A glutamate near the start of a helix stood at the center of this site on adenylate kinase from Bacteroidota, touched by two helices of an 86-residue minibinder. All structures and binding changes described here were computed, not measured.

Target sequence: MLNIILFGPPGAGKGTQSEKIIDRYNLTHIATGDLFRKHLGEGTELGNLAQKYMDAGNLVPDEVVIGMVDEKLKENKNNNGYIFDGFPRTVTQAKALDALLEEKGQPIAGMIALDVPEEELKKRIKERGKTSGRSDDQDDKKIENRIKVYQEETMPVAKYYDSQGKFVKVKGVGTINDIFENICSEIEKLKR

Starting binder: SGPPPRAGETPEQYRRRLAAYRLSLLLMLALIAAHQDPKYDDEAVFRARLEEIVAANGALVSREKQEEKIEYFLRLHRIFSKVRAQ

Backbone model:
Amino acid sequence: MLNIILFGPPGAGKGTQSEKIIDRYNLTHIATGDLFRKHLGEGTELGNLAQKYMDAGNLVPDEVVIGMVDEKLKENKNNNGYIFDGFPRTVTQAKALDALLEEKGQPIAGMIALDVPEEELKKRIKERGKTSGRSDDQDDKKIENRIKVYQEETMPVAKYYDSQGKFVKVKGVGTINDIFENICSEIEKLKR
Amino acid sequence: SGPPPRAGETPEQYRRRLAAYRLSLLLMLALIAAHQDPKYDDEAVFRARLEEIVAANGALVSREKQEEKIEYFLRLHRIFSKVRAQ
Repeated sequence: MLNIILFGPPGAGKGTQSEKIIDRYNLTHIATGDLFRKHLGEGTELGNLAQKYMDAGNLVPDEVVIGMVDEKLKENKNNNGYIFDGFPRTVTQAKALDALLEEKGQPIAGMIALDVPEEELKKRIKERGKTSGRSDDQDDKKIENRIKVYQEETMPVAKYYDSQGKFVKVKGVGTINDIFENICSEIEKLKR
Repeated sequence: SGPPPRAGETPEQYRRRLAAYRLSLLLMLALIAAHQDPKYDDEAVFRARLEEIVAANGALVSREKQEEKIEYFLRLHRIFSKVRAQ
């Protein structure tokens, strides 16, 4: 059973790499946005609680988020583990995730962060923005702020897992396949 | 407010489902508050609080569902108690 966390700044290609990792290791993808959409679409009590906070303009409480993750982990799937995409986003969430997985005897193997120089990220985001027409993707200050927010949110969670020997950066520059093979190399080290 | 009625749902079925949602909301609020109040680190104290809320608000919720909700929120409480102990 392989449980990993994948993080990457905007423009890093995290989605593409997630798909390849899922296929190679037969993992189930967990992202909180997907959980919210599923719970809301099914009309669950957790979904309705989350919607109440979102409609009020408030952050969804960690207790609700963890409740949704717990429900997902209880689903019996024919898979070899989980890839957590952009979650956990706080140390409280990371500790709660560890507690959930410890009950299963299947802890997080590691947190992998794609490491891309800021100028390369800006270049990729601007190039994407030319085809999408999104103003956020073409404004240097907005791009820089998105990268800064990512770094600030990631740092405490990365320090938490690094203190356990469970954090690694992977160079996110190169071909899609080169980056993927580097990620797989680090996953194999973390499994040990 | 609350979730809307479902297609084919009788008014009685809807009232019971809405009551169950409202009970879960109150139990979630109690859990969030307990996260910030050390007296609820004692699981028995927190269980008594959940039972008090269910007694006051659970009239339209079956005993089986009431017990399921108490155990669900006690499990979440244990998870977050471990978080706080770290």

That glutamate was the target's Glu63. Binder helix 1 ran toward it past target Glu45 and Leu49, while helix 3 also covered target Ile66, Thr92 and Ala96. Each mutant was made from, and compared with, the best design so far, called the template.

## Mutant 1: F80L

Following F80L, the modelled complex was far less stable. On binder helix 3, Phe80 had rested against target Asp62, Glu63, Ile66, Thr92 and Ala96. Leucine reached only Glu63, suggesting that spanning this patch took a broad ring.

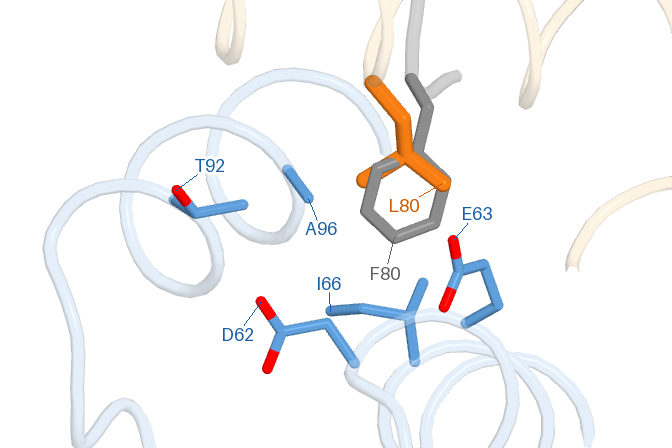
F80L, with the old side chain gray, the new one orange, and target Asp62, Glu63, Ile66, Thr92 and Ala96 blue. Here and below, any dashes link polar atoms that lie close in one sampled model; some don't hold up in repeat predictions, and the text doesn't count them.

## Mutant 2: S24K, K69Y, F80H

S24K, K69Y and F80H, evaluated together, greatly hurt predicted binding. Binder Ser24 and Lys69 had held target Glu45 by a hydrogen bond and a salt bridge, while Phe80 covered its patch. The mutant could not be placed reliably, so no single mutation could be blamed.

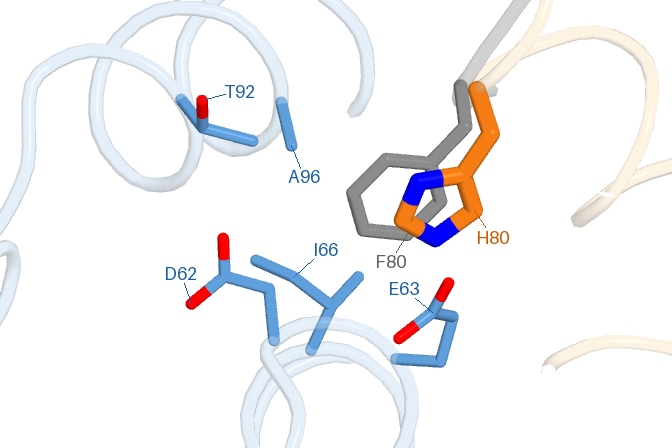
F80H beside target Asp62, Glu63, Ile66, Thr92 and Ala96.

## Mutant 3: I79E

Versus the template, I79E was predicted to be much the weaker binder. Ile79 on helix 3 had lain against target Ala96 and Leu100. Glutamate found no lasting partner and the binder shifted, probably because a charge suited this nonpolar surface poorly.

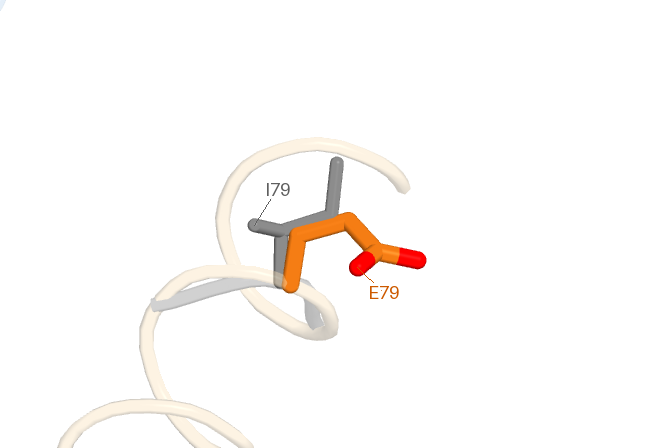
I79E, with the old binder superimposed on the new pose.

## Mutant 4: R6H

R6H appeared detrimental to computed binding. In the binder's opening loop, Arg6 had only grazed target Glu42 and Gly43, and histidine made no persistent contact. Such faint contacts did not explain the result, though attraction to the acidic surface may have mattered.

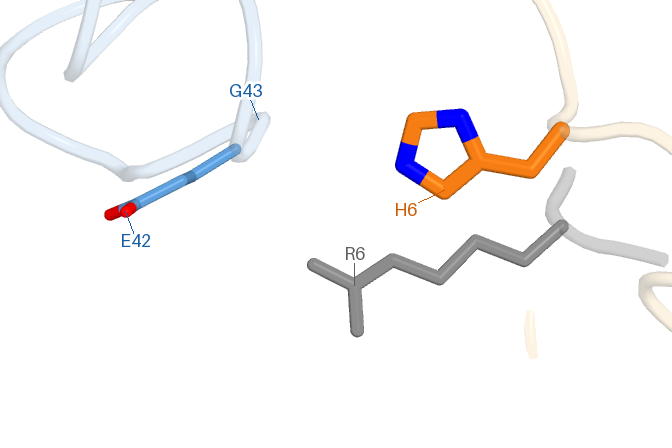
R6H near target Glu42 and Gly43.

## Mutant 5: L76V

Computationally, the binder carrying L76V bound less well than the template. Leu76 on helix 3 had brushed target Glu63 and Gly67. Valine settled against Glu63 while binder Ile32 lost its contact there, hinting at disturbed packing between the binder's helices.

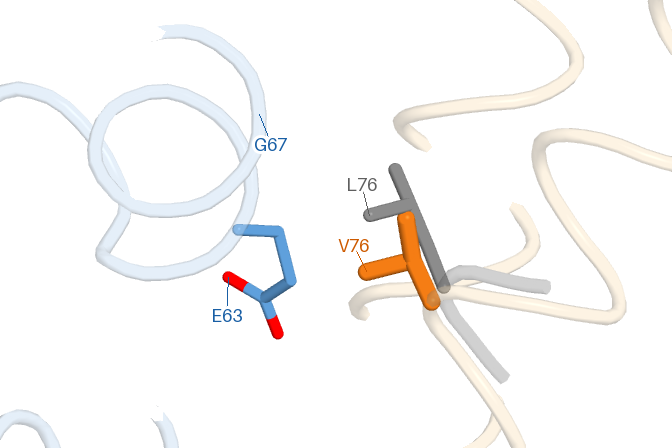
L76V beside target Glu63 and Gly67.

## Mutant 6: Y21S

Y21S greatly improved predicted binding, and this mutant became the template. Tyr21 on helix 1 had leaned on target Asn48 and Leu49, whereas serine hydrogen-bonded to the backbone of target Glu45. Binder Pro3 now met target Gly43, and binder Tyr72 and Leu76 engaged target Gly67. Removing the ring apparently let the binder sit closer.

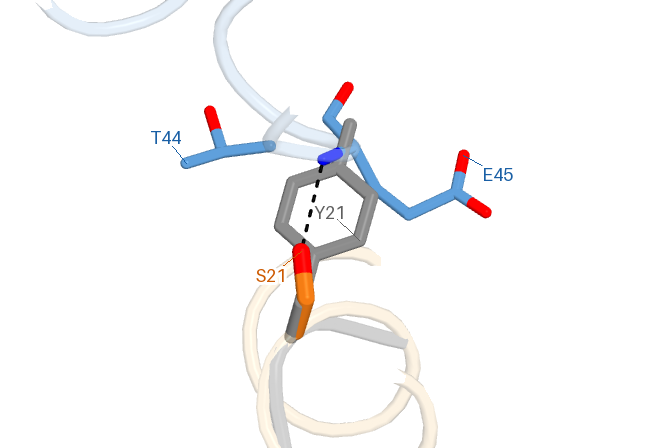
Y21S near target Thr44 and Glu45, with the old binder superimposed on the new pose.

## Mutant 7: A7E, S21Y, A34S

Following A7E, S21Y and A34S, the modelled complex was less stable. Binder positions 7 and 34 had no steady partner before or after. The restored tyrosine touched target Thr44 and Glu45 and hydrogen-bonded to Asn48, but the contacts gained with serine vanished, making it the likeliest cause.

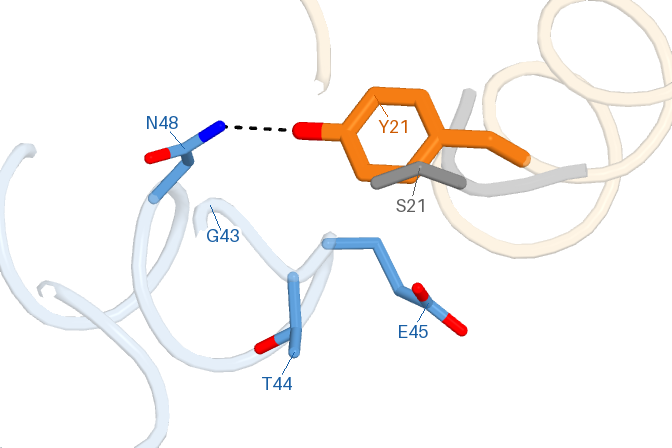
S21Y beside target Gly43, Thr44, Glu45 and Asn48.

## Mutant 8: L25P, L31F, V83L

The combination of L25P, L31F and V83L severely hurt predicted binding. Binder Leu25 had contacted target Glu45 and Leu49, Leu31 had met Glu63, and Val83 had covered Thr92, Lys95 and Ala96. No dependable complex emerged. Proline may have disrupted helix 1, but its effect was not isolated.

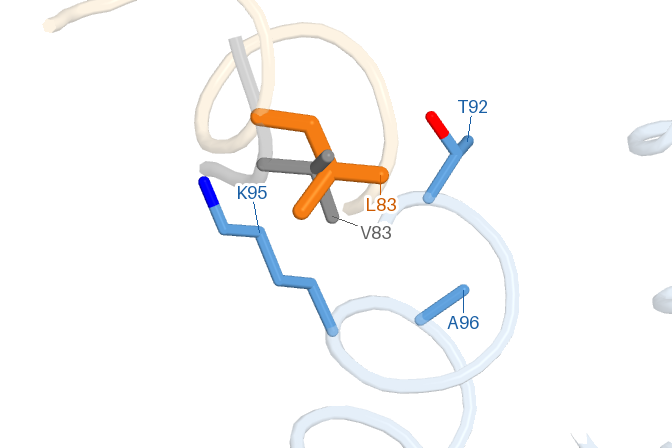
V83L beside target Thr92, Lys95 and Ala96.

## Mutant 9: H35N

Versus the template, H35N was the stronger binder by prediction, and it was carried forward. His35 on helix 1 had simply rested on target Glu63. Asparagine kept that contact and added a hydrogen bond, its amide being a natural donor to a carboxylate.

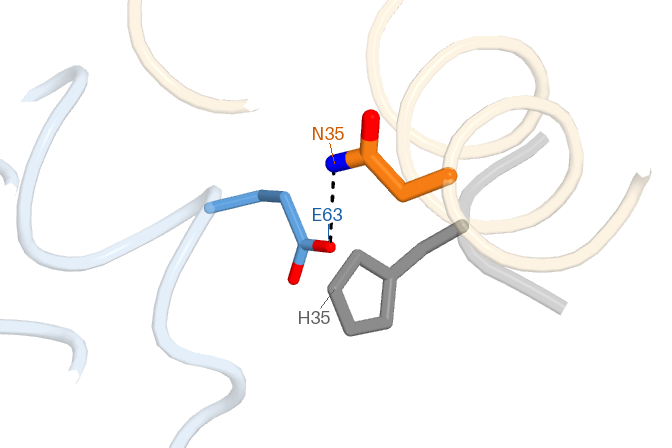
H35N beside target Glu63.

## Mutant 10: R6S, N35K, F80I

R6S, N35K and F80I appeared highly detrimental to modelled binding. Binder Lys35 formed a salt bridge with target Glu63, and Ser6 gave up a marginal contact with Glu42. Ile80, like leucine earlier, retained only Glu63 of the target patch, so losing the ring plausibly dominated.

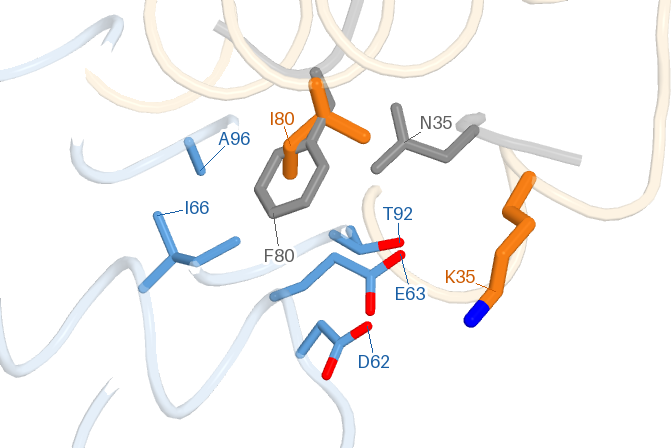
F80I and N35K with target Asp62, Glu63, Ile66, Thr92 and Ala96.

## Mutant 11: R6H, S21Q, M28V

Computationally, the binder carrying R6H, S21Q and M28V compared very unfavorably with the template. Position 21 traded its bond to the target Glu45 backbone for contact with Thr44. Binder Met28 had spanned target Leu46, Glu63 and Val64, but valine reached only Leu46. With R6H already unfavorable alone, all three may have contributed.

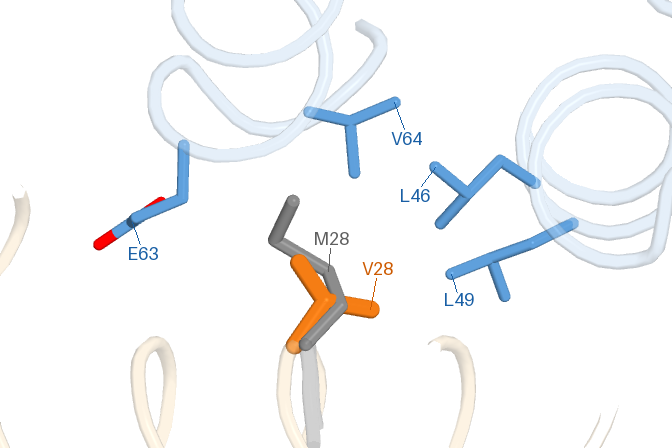
M28V among target Leu46, Leu49, Glu63 and Val64.

## Mutant 12: R22K, M28F, L29R

R22K, M28F and L29R greatly weakened predicted binding. Binder Phe28 kept methionine's contacts and added target Gly67. However, position 22 lost its salt bridge to target Glu45, and Arg29 put a positive charge near target Lys52, suggesting an electrostatic cost.

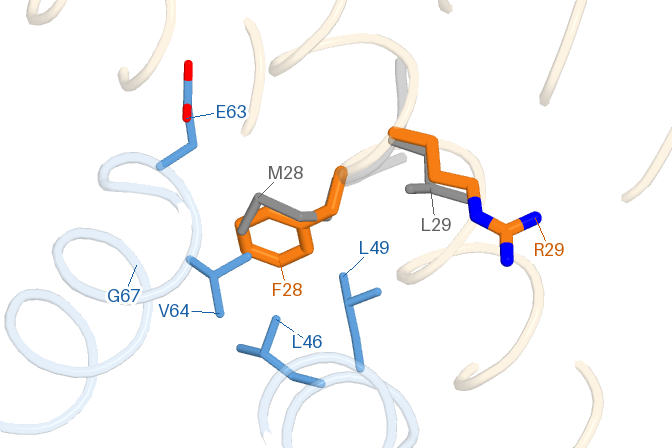
M28F and L29R with target Leu46, Leu49, Glu63, Val64 and Gly67.

## Mutant 13: L25E, M28Y, F80W

Following L25E, M28Y and F80W, the modelled complex was more stable, and all three entered the template. Binder Glu25 stayed against target Leu49 and formed a salt bridge with Lys52. Tyr28 lay across target Glu45, Leu46, Leu49 and Gly67, while Trp80 covered the same patch as phenylalanine. Together these apparently outweighed the loss of binder Arg22's bridge to Glu45.

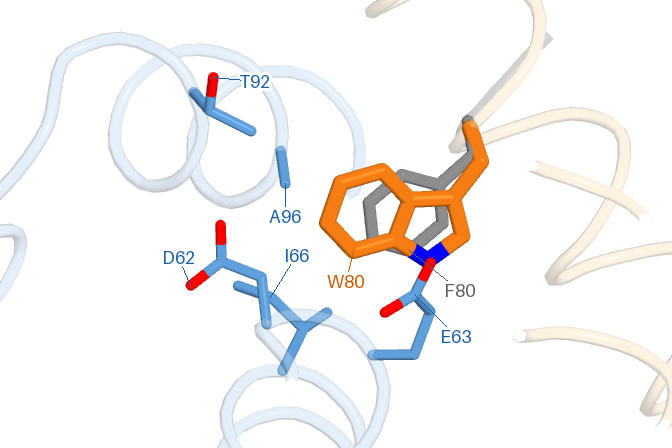
F80W against target Asp62, Glu63, Ile66, Thr92 and Ala96.

## Mutant 14: W80F

The reversal W80F neither helped nor hurt predicted binding, so tryptophan stayed. Phenylalanine covered the same target residues except Thr92, which binder Val83 picked up. The preceding gain therefore probably came from L25E, M28Y or both.

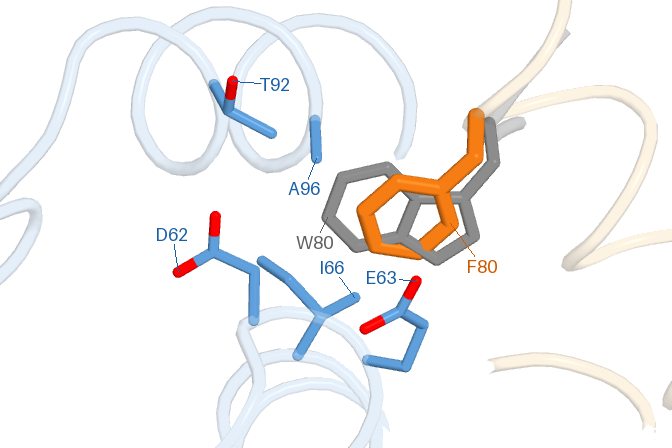
W80F with target Asp62, Glu63, Ile66, Thr92 and Ala96.

## Mutant 15: I32V, N35Y, R75E

Versus the template, the mutant with I32V, N35Y and R75E was expected to bind far more weakly, and its placement was uncertain. Binder Ile32 had touched target Pro61 and Glu63, Asn35 had bonded to Glu63, and Arg75 had bridged target Asp70 and Glu103. Glutamate between those acids would likely be repelled, although the mutations were not separated.

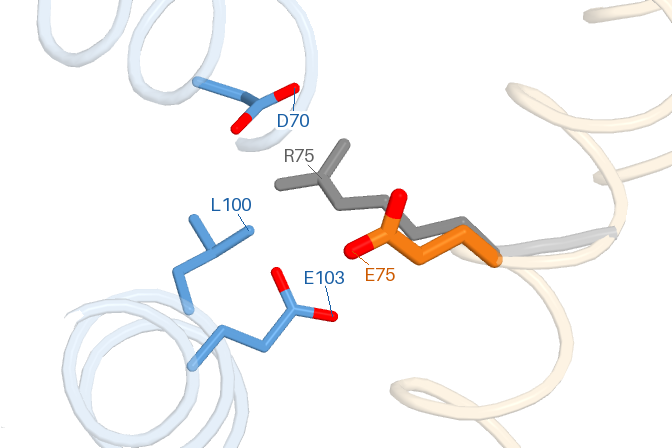
R75E near target Asp70, Leu100 and Glu103, with the mutant superimposed on the template's pose.

## Mutant 16: I32R

I32R appeared detrimental to computed binding. Arginine preserved the contacts with target Pro61 and Glu63 and added a hydrogen bond to Tyr53. Further along helix 1, however, binder Ser21 lost its hydrogen bonds to target Glu45, perhaps because the longer side chain displaced the helix.

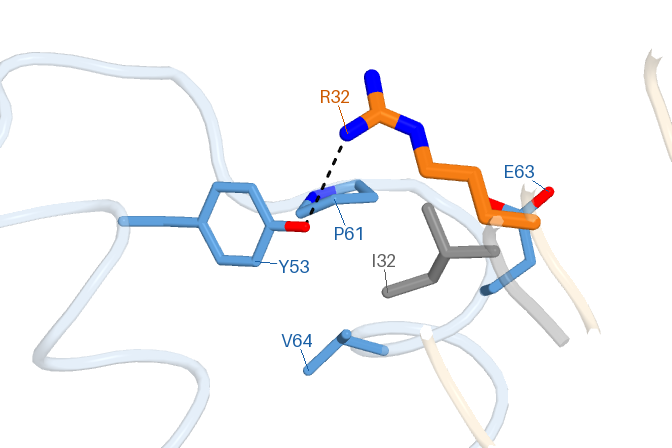
I32R among target Tyr53, Pro61, Glu63 and Val64.

## Mutant 17: K82V

Computationally, the binder carrying K82V bound comparably to the template, which was retained. Lys82 on helix 3 had skimmed target Glu102, and valine only skimmed Ala99, consistent with a peripheral position.

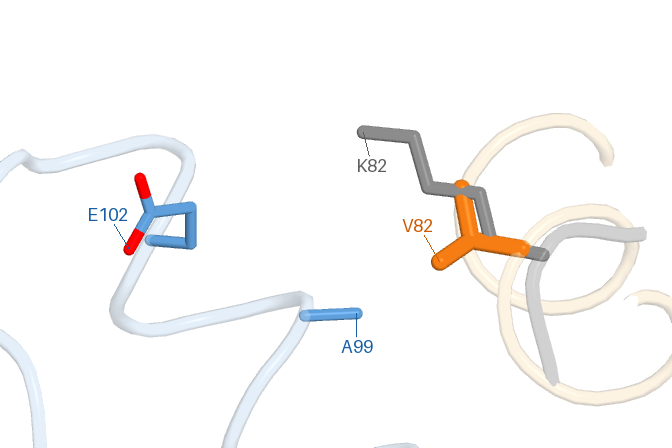
K82V near target Ala99 and Glu102.

## Mutant 18: E25R

E25R weakened predicted binding. Binder Glu25 had touched target Leu49 and paired with Lys52. Arginine paired with target Glu45 instead, but brought a like charge near Lys52, and binder Ser21 lost its bonds to Glu45. The new salt bridge seemingly did not repay these costs.

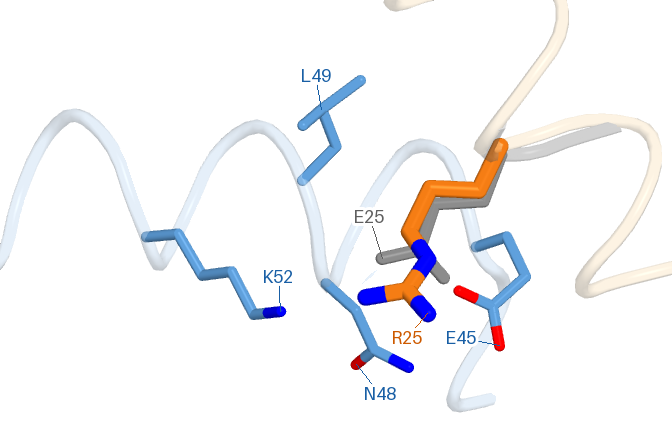
E25R among target Glu45, Asn48, Leu49 and Lys52.

## The resulting design

The best design carried Y21S, L25E, M28Y, H35N and F80W. It was predicted to bind far better than the starting binder, through a confidently modelled interface.

Final binder: SGPPPRAGETPEQYRRRLAASRLSELLYLALIAANQDPKYDDEAVFRARLEEIVAANGALVSREKQEEKIEYFLRLHRIWSKVRAQ

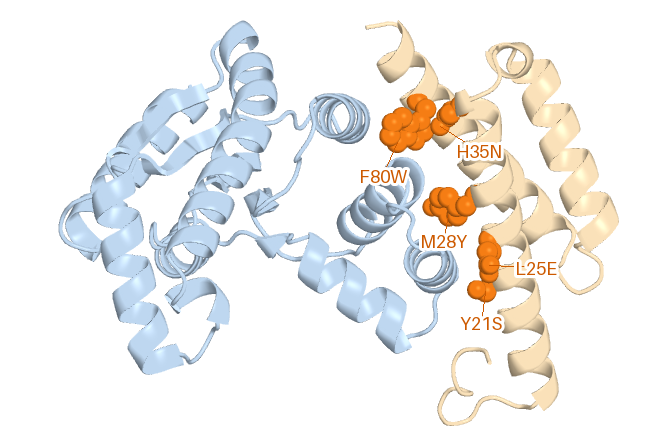
The final complex, with the target pale blue, the binder pale orange and side chains changed from the start as orange spheres.

## What the target favored

On binder helix 3, the predictions favored phenylalanine or tryptophan at position 80, spanning target Glu63, Ile66 and Ala96, with nonpolar isoleucine at 79 and leucine over valine at 76. Arg75 complemented target Asp70 and Glu103, though it was never mutated alone.

On helix 1, they favored a small hydrogen-bonding residue at 21 for target Glu45, isoleucine over arginine at 32, and asparagine at 35 for target Glu63. Glutamate at 25, facing target Lys52, and tyrosine at 28, over Leu46 and Leu49, were favored jointly.

The predictions argued against aliphatic replacements at 80, an acid at 79, bulk at 21, histidine in place of Arg6, and added positive charge near target Lys52. A new polar contact was no assurance of better predicted binding when established contacts were lost in exchange.